# Reading a nanobody interface on a GIY-YIG domain protein

The surface this nanobody covers is made of helices, a stretch of strand and a short loop, and it mixes aromatic side chains with polar and charged ones. It belongs to a GIY-YIG domain-containing protein from Alphaproteobacteria. Every structure and binding effect described here is inferred by computation, and none has been observed in an experiment.

Target sequence: MRQFYVYILAKHRHGALYIGVTNDLIRRVYEHREGLAPGFTKWQGIKQLVYYEQHATAATAIQREKTMKGWPRAWKIQTIEELNPTWTDLYEEICR

Starting nanobody (VHH, 125 residues): EVQLVESGGGLVQPGGSLRLSCAASGVTSSNYEMGWFRQAPGKGREFVATHAVIGGSGRTNYADSVKGRFTISRDNAGNSVYLQMNSLRAEDTAVYYCLFEYVSRVRRGVTETYWGQGTQVTVSS

Predicted starting complex, target first:
Amino acid sequence: MRQFYVYILAKHRHGALYIGVTNDLIRRVYEHREGLAPGFTKWQGIKQLVYYEQHATAATAIQREKTMKGWPRAWKIQTIEELNPTWTDLYEEICR
Amino acid sequence: EVQLVESGGGLVQPGGSLRLSCAASGVTSSNYEMGWFRQAPGKGREFVATHAVIGGSGRTNYADSVKGRFTISRDNAGNSVYLQMNSLRAEDTAVYYCLFEYVSRVRRGVTETYWGQGTQVTVSS
């Protein structure tokens, strides 16, 4: 069964944010961390995984990413800090 | 346990209007997303509209196919959402499902998703 993820990358605590959706979180975050993903995140150095949420279907994940992209920055920060108040890079956590 | 009760479906002519309602009970989260997906025969469920609530404030989001025709709203006092559907078209015919979802505050990455039983909307000449 395939799992889908909506995730947030950050440059640093309260820094620039990027929201994405993927069916392979580890690979996608690795690509961002190594500068292998072209575009905004590479250019701005947005590499740290600070938030993720899992979805059983592509439809809800895609809807959720769309919704969250439209949120004010304060809502994005509040979402991160609810379970990650220190903005710890979660990459090693998801690789275990 | 979250429970969802949907109502308001029916048969209408093209150009007509319907109002769908969804009431949630058993809700313990103050931050959630609630709204509507729909499923036509032989297709997967597709997004229609949602209302996200964080810190008592709300924001709406719509599928491109329904923008300007459908309006989602919520009851400020309760956990109910409404979908006003205007200028209905044959392609809007589907079973409409209420969605309620929130992210766990206990386990990182866990999303709780609840669906209603669905209400039929039929747009026919």

Numbering runs sequentially along each chain and follows no antibody scheme. In the starting model, the binder's CDR3 lies along the target's strand around Q54, CDR2 sits by the target's W71 and W75, and CDR1 and the framework face the helix bearing the target's T60, Q63 and R64. Each candidate makes one change to the incumbent, the best design so far.

1. Which way does G58N move binding? Sharply downward, the prediction says. G58 in CDR2 only grazes the target's W75, and with asparagine there is no reliable model of the complex to inspect. Glycine allows backbone shapes that other residues resist, which may be what this loop needs.

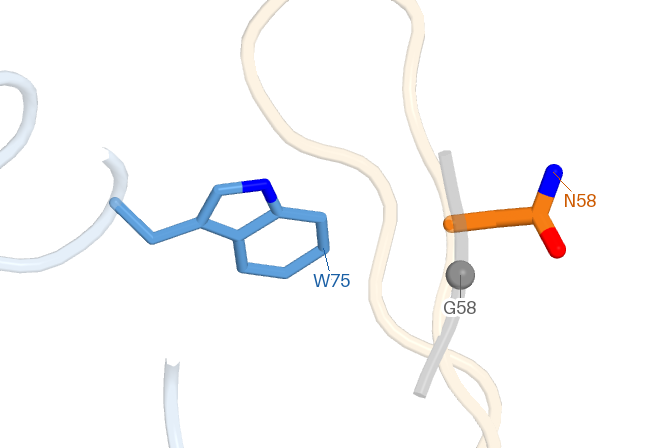
G58N near the target's W75, with the old side chain in gray, the new one in orange and target residues in blue, as in all the close-ups. These views use one predicted model apiece and draw its polar contacts as dashes; the text follows the consensus of the predictions, so the two can differ.

2. What should we expect from T111S? Binding is likely much impaired. T111 in CDR3 hydrogen-bonds to the backbone of the target's Q54, while the serine version finds no dependable pose. Serine keeps the hydroxyl and drops a methyl group, so threonine's branched shape may matter here.

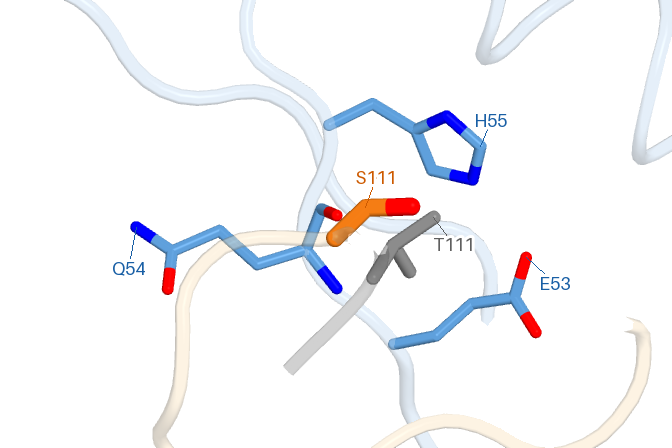
T111S beside the target's E53, Q54 and H55.

3. Does A52I improve on the incumbent? No, predicted binding declines. A52 in CDR2 rests against the target's W71, whereas isoleucine meets T67 and W75 instead. The binder's E33 also loses its hydrogen bonds to the target's Q63 and T67. A stiff, branched side chain may fit this spot awkwardly.

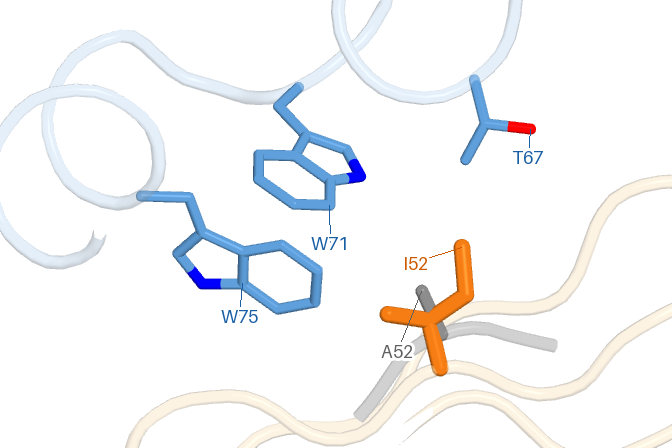
A52I with the target's T67, W71 and W75.

4. Is I54M a better binder, a worse one or an equivalent? Better, in the model, and it becomes the incumbent. Both side chains at this CDR2 position lie against the target's W71, W75 and Q78, so the contacts alone don't explain the gain. Methionine is flexible and its sulfur pairs well with aromatic rings, which may let it settle more snugly against the tryptophans.

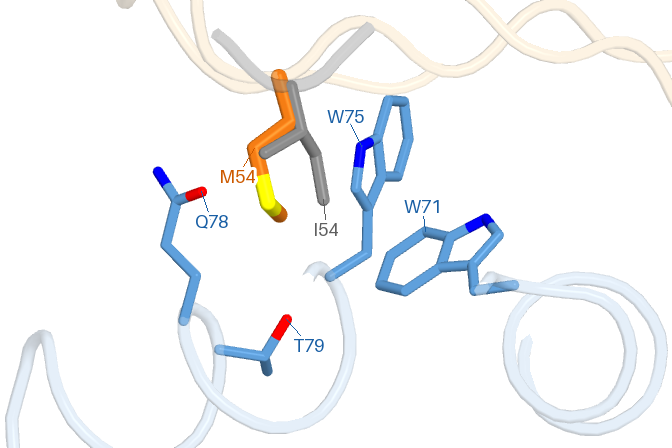
I54M among the target's W71, W75, Q78 and T79.

5. What does T113E do to affinity? It leaves the computed affinity about where it was, so the I54M design stays. T113 in CDR3 has no lasting contact with the target, while glutamate touches the target's T60 and hydrogen-bonds to it. Losses elsewhere may cancel that: the binder's E33 gives up its bond to the target's Q63, and its R108 leaves the target's L90.

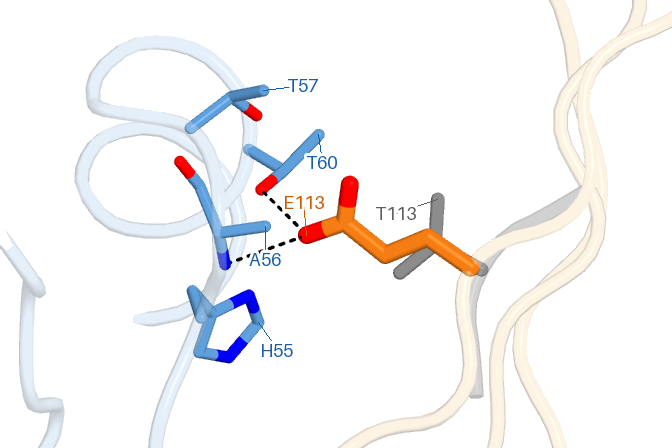
T113E near the target's H55, A56, T57 and T60.

6. In which direction does S104L take binding? Predicted binding falls steeply. S104 in CDR3 just brushes the target's L83, while leucine presses against Q78, T79 and E82. The binder's V103 gains contacts, but its E33 loses a salt bridge to the target's R64, its N31 a hydrogen bond to E82, and its A52 the contact with W71. The added bulk seems to shift the binder out of its seat.

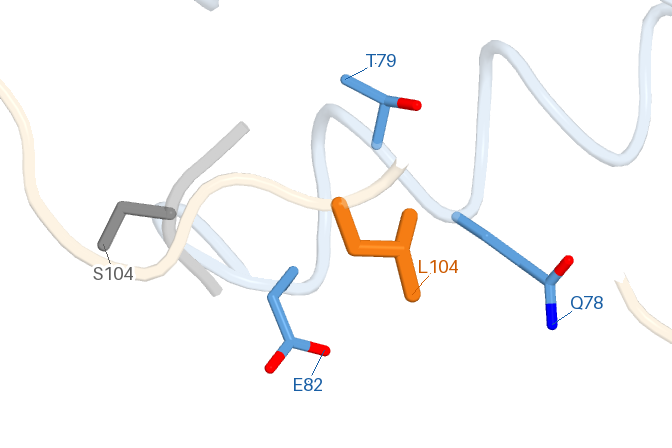
S104L with the target's Q78, T79 and E82, the old binder laid onto the new pose.

7. How should T111S fare with M54 in place? It is likely far weaker than the incumbent. Serine only skims the target's Q54, H55 and A56, and the hydrogen bond to Q54 is gone. The binder's A52 and M54 both leave the target's W71, and its E101 comes close to the similarly negative E53 of the target. Position 111 appears to help position the whole binder.

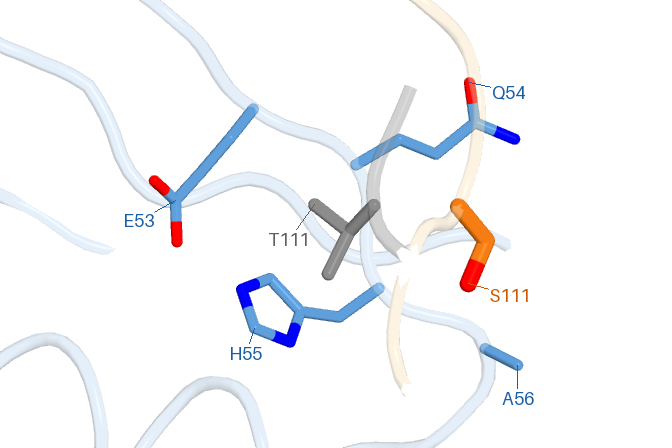
T111S alongside the target's E53, Q54, H55 and A56.

8. Is binding any stronger with V103K? No, it is predicted to be much weaker. V103 in CDR3 leans on the target's E53, whereas lysine reaches Y51 and forms a salt bridge with E82. Meanwhile the binder's F37 comes away from the target's T60 and Q63, and its E33 loses the bond to Q63. The new salt bridge apparently cannot make up for a loosened hold on that helix.

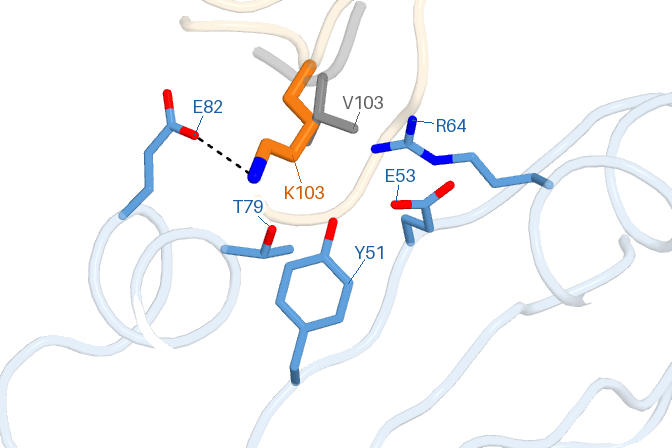
V103K with the target's Y51, E53, R64, T79 and E82.

9. Where does G109N land: better, worse or level? Far worse, by the calculation. G109 in CDR3 makes a backbone-to-backbone hydrogen bond with the target's Q54. Asparagine loses it and lies against the target's Y52, while the neighboring R108 stops packing against the target's E93. This close approach between the two chains may leave little room for a side chain.

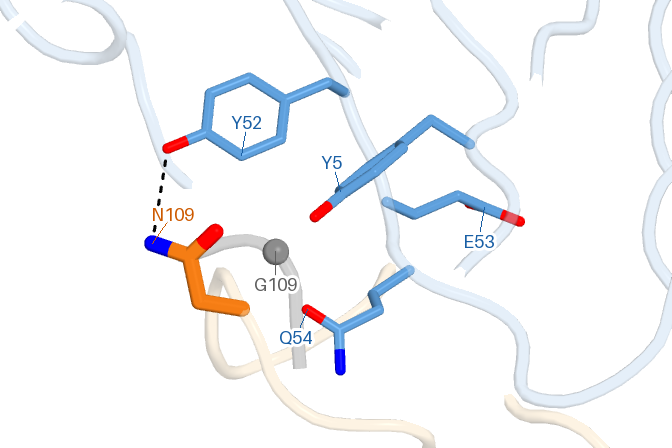
G109N near the target's Y5, Y52, E53 and Q54.

10. How does affinity respond to R105D? The change is expected to reduce it. In the incumbent, R105 of CDR3 only lightly touches the target's E82 and L83, and aspartate makes no stable contact. Nearby contacts reshuffle, with the binder's V103 leaving the target's E53 and its R108 leaving Y52. Reversing a positive charge near the acidic E82 plausibly costs something even without close contact.

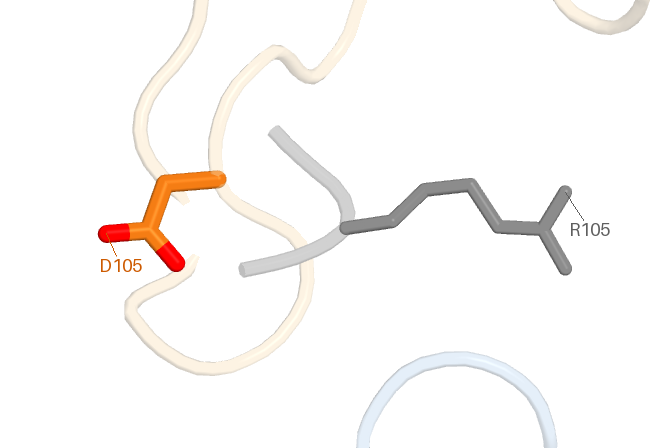
R105D, with the old binder laid onto the new pose and no target residue close enough to be drawn.

11. Does S57R push binding up or down? Neither, as far as the prediction can tell, and the incumbent stays. Serine and arginine at this CDR2 position both make only glancing contact with the target's W75. The site probably lies at the rim of the interface, where a long side chain can point into solvent.

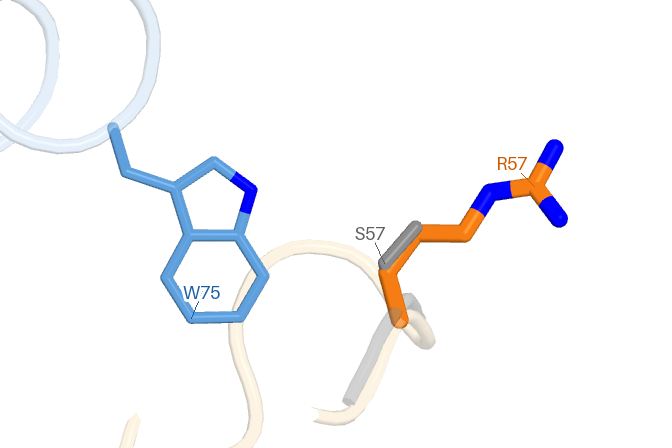
S57R next to the target's W75.

12. What is the outlook for T111K? Binding is likely impaired. Like threonine, lysine bonds to the backbone of the target's Q54, doing so through its own backbone, and it adds contact with E53, H55 and R64. But its positive charge ends up near that arginine, and the binder's E33 loses its bonds to the target's Q63 and T67. Repulsion may outweigh the extra packing.

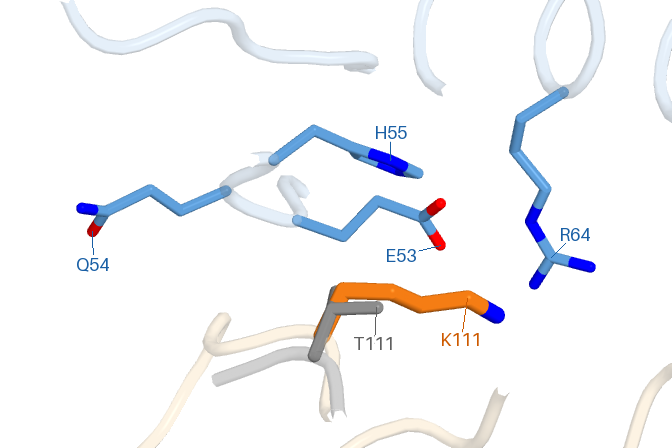
T111K with the target's E53, Q54, H55 and R64.

13. Does N31Y strengthen binding? No, modelled binding weakens. N31 in CDR1 hydrogen-bonds to the target's E82, and tyrosine trades that for contact with the target's W71. Pairing two aromatic rings sounds attractive, but the binder's A52 and M54 already lie against that tryptophan, and a large ring may be hard to accommodate beside them.

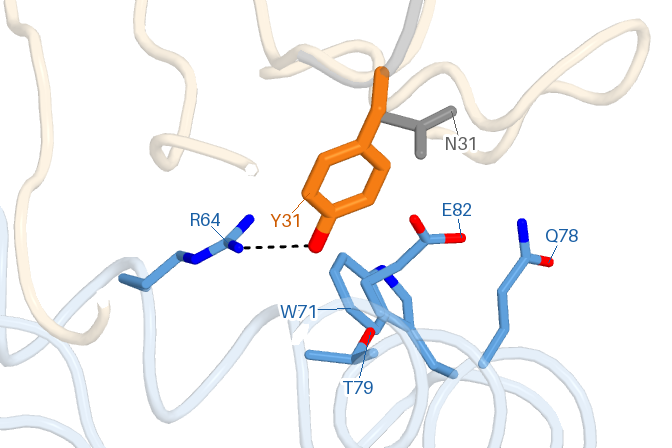
N31Y among the target's R64, W71, Q78, T79 and E82.

14. Is E101W better than the incumbent, worse or the same? It is predicted to be worse. E101 in CDR3 sits loosely by the target's H55, T60, Q63 and R64. Tryptophan packs against H55 and R64, and the binder's E33 loses its bond to the target's Q63. This polar patch, with its positive arginine, may suit an acid better than a bulky ring.

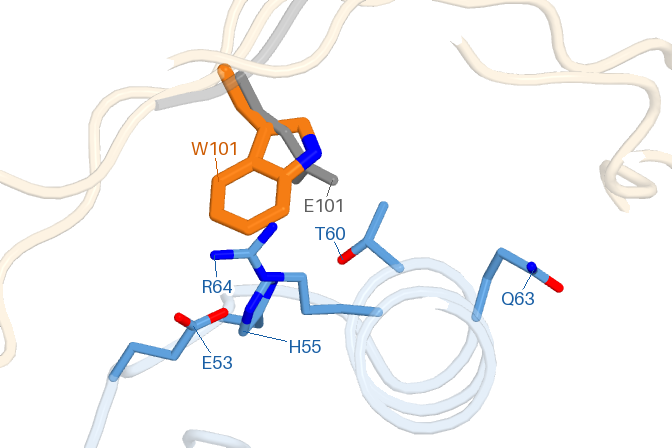
E101W with the target's E53, H55, T60, Q63 and R64.

15. What happens to affinity with T111V? Predicted affinity rises, and this candidate, carrying M54 and V111, becomes the incumbent. Valine has threonine's shape with a methyl in place of the hydroxyl. It bonds to the target's Q54 backbone to backbone and packs against E53, Q54 and H55. The gain comes even though the binder's E33 loses its bond to the target's Q63 and its R108 leaves Y52 and L90. Taken with serine and lysine, this suggests that a compact, branched side chain matters more than a hydroxyl.

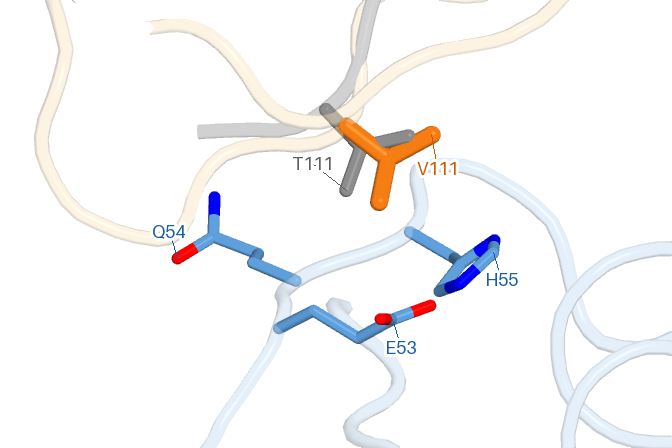
T111V against the target's E53, Q54 and H55.

16. Which way does binding go with N31D? The prediction shows no clear movement, so N31 is kept. Aspartate gives up the hydrogen bond to the target's E82 and puts a negative charge beside it, while the binder's N61 goes from bonding with the target's T67 to simply touching it. The contacts would suggest a penalty and don't explain its absence. Alongside N31Y, the result hints that size matters more here than the bond.

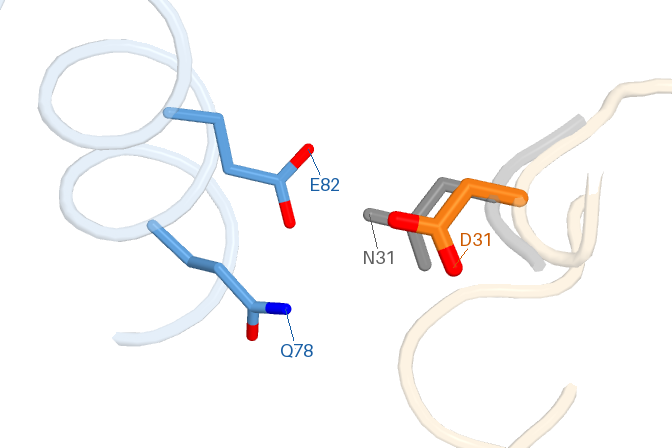
N31D near the target's Q78 and E82.

17. How is R108I expected to compare? It likely binds less well. R108 in CDR3 forms a salt bridge with the target's E93, hydrogen-bonds to the backbone of L83 and packs against both. Isoleucine keeps only a faint touch on L83, and the binder's F37 leaves the target's T60. A short hydrocarbon has neither the reach nor the charge for arginine's job.

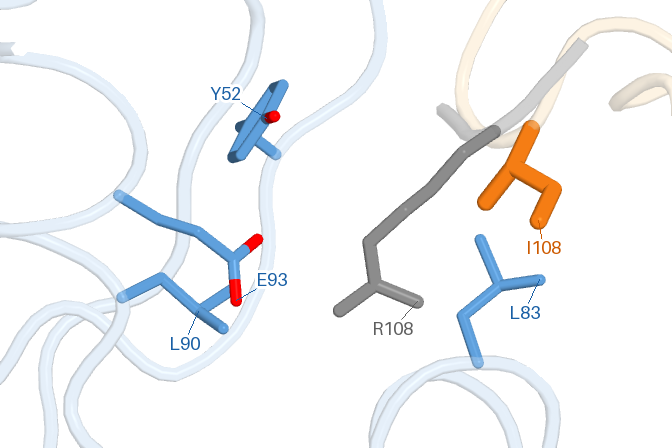
R108I with the target's Y52, L83, L90 and E93.

18. Does A52M bring an improvement? No, computed binding is on a par, and alanine stays. Methionine keeps alanine's contact with the target's W71 and adds W75, but the binder's N61 loses its bond to the target's T67 and its V111 packs less against Q54. Compared with the earlier isoleucine, a flexible, unbranched chain seems easier to fit here.

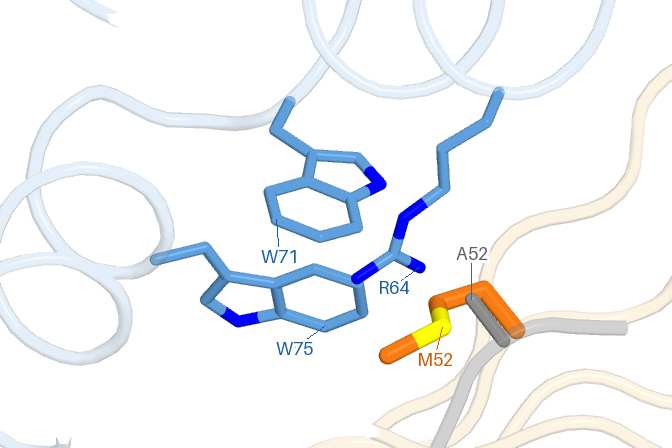
A52M beside the target's R64, W71 and W75.

19. Is G109L a better, worse or equivalent binder? A worse one, in the model. Leucine preserves glycine's backbone bond with the target's Q54 and adds contact with Y51, Y52 and L83. As with asparagine, though, the binder's R108 stops packing against the target's E93. Either side chain may disturb the loop shape that positions the arginine.

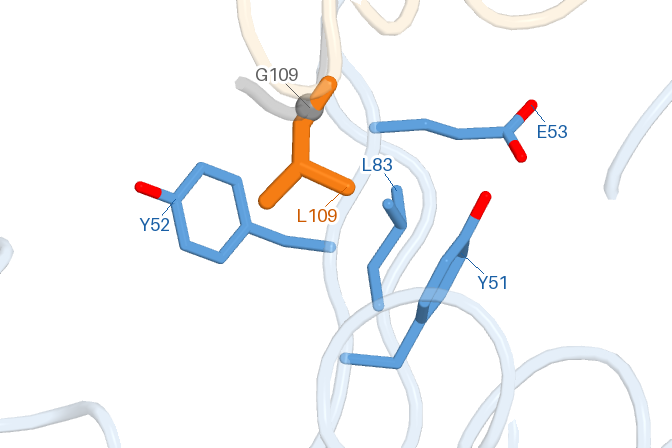
G109L with the target's Y51, Y52, E53 and L83.

The best design overall carries I54M and T111V. It is predicted to bind far better than the starting nanobody, and its interface is modelled with confidence.

Final sequence: EVQLVESGGGLVQPGGSLRLSCAASGVTSSNYEMGWFRQAPGKGREFVATHAVMGGSGRTNYADSVKGRFTISRDNAGNSVYLQMNSLRAEDTAVYYCLFEYVSRVRRGVVETYWGQGTQVTVSS

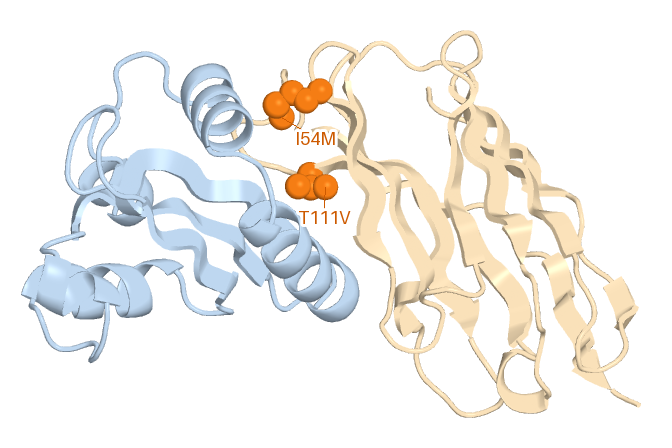
The final complex, with the target in pale blue, the binder in pale orange and the side chains that differ from the start as orange spheres.

So what does this target want? Along its strand, the predictions favor backbone hydrogen bonds to Q54 from binder positions 109 and 111, with glycine at 109 and a compact, branched, nonpolar valine at 111. Around the target's W71 and W75, they favor methionine at binder position 54 and a small or flexible residue at 52. They also favor arginine at binder position 108, reaching the target's E93 and the backbone of L83.

Other contacts in the final model come from binder residues that were never varied. E33 pairs with the target's R64, F37, F47 and W115 cover the helix at the target's A59, T60 and Q63, R59 meets the target's G70, P72 and W75, and N61 bonds to its T67.

The predictions argue against replacing the binder's glycines at 58 and 109, adding bulk at 31, 101 or 104, and using isoleucine at 52 or serine at 111. They also disfavor lysine at 103 or 111 and aspartate at 105. Many of those changes gain contacts locally while losing others, so the computed results favor side chains that fit without unsettling the rest of the interface.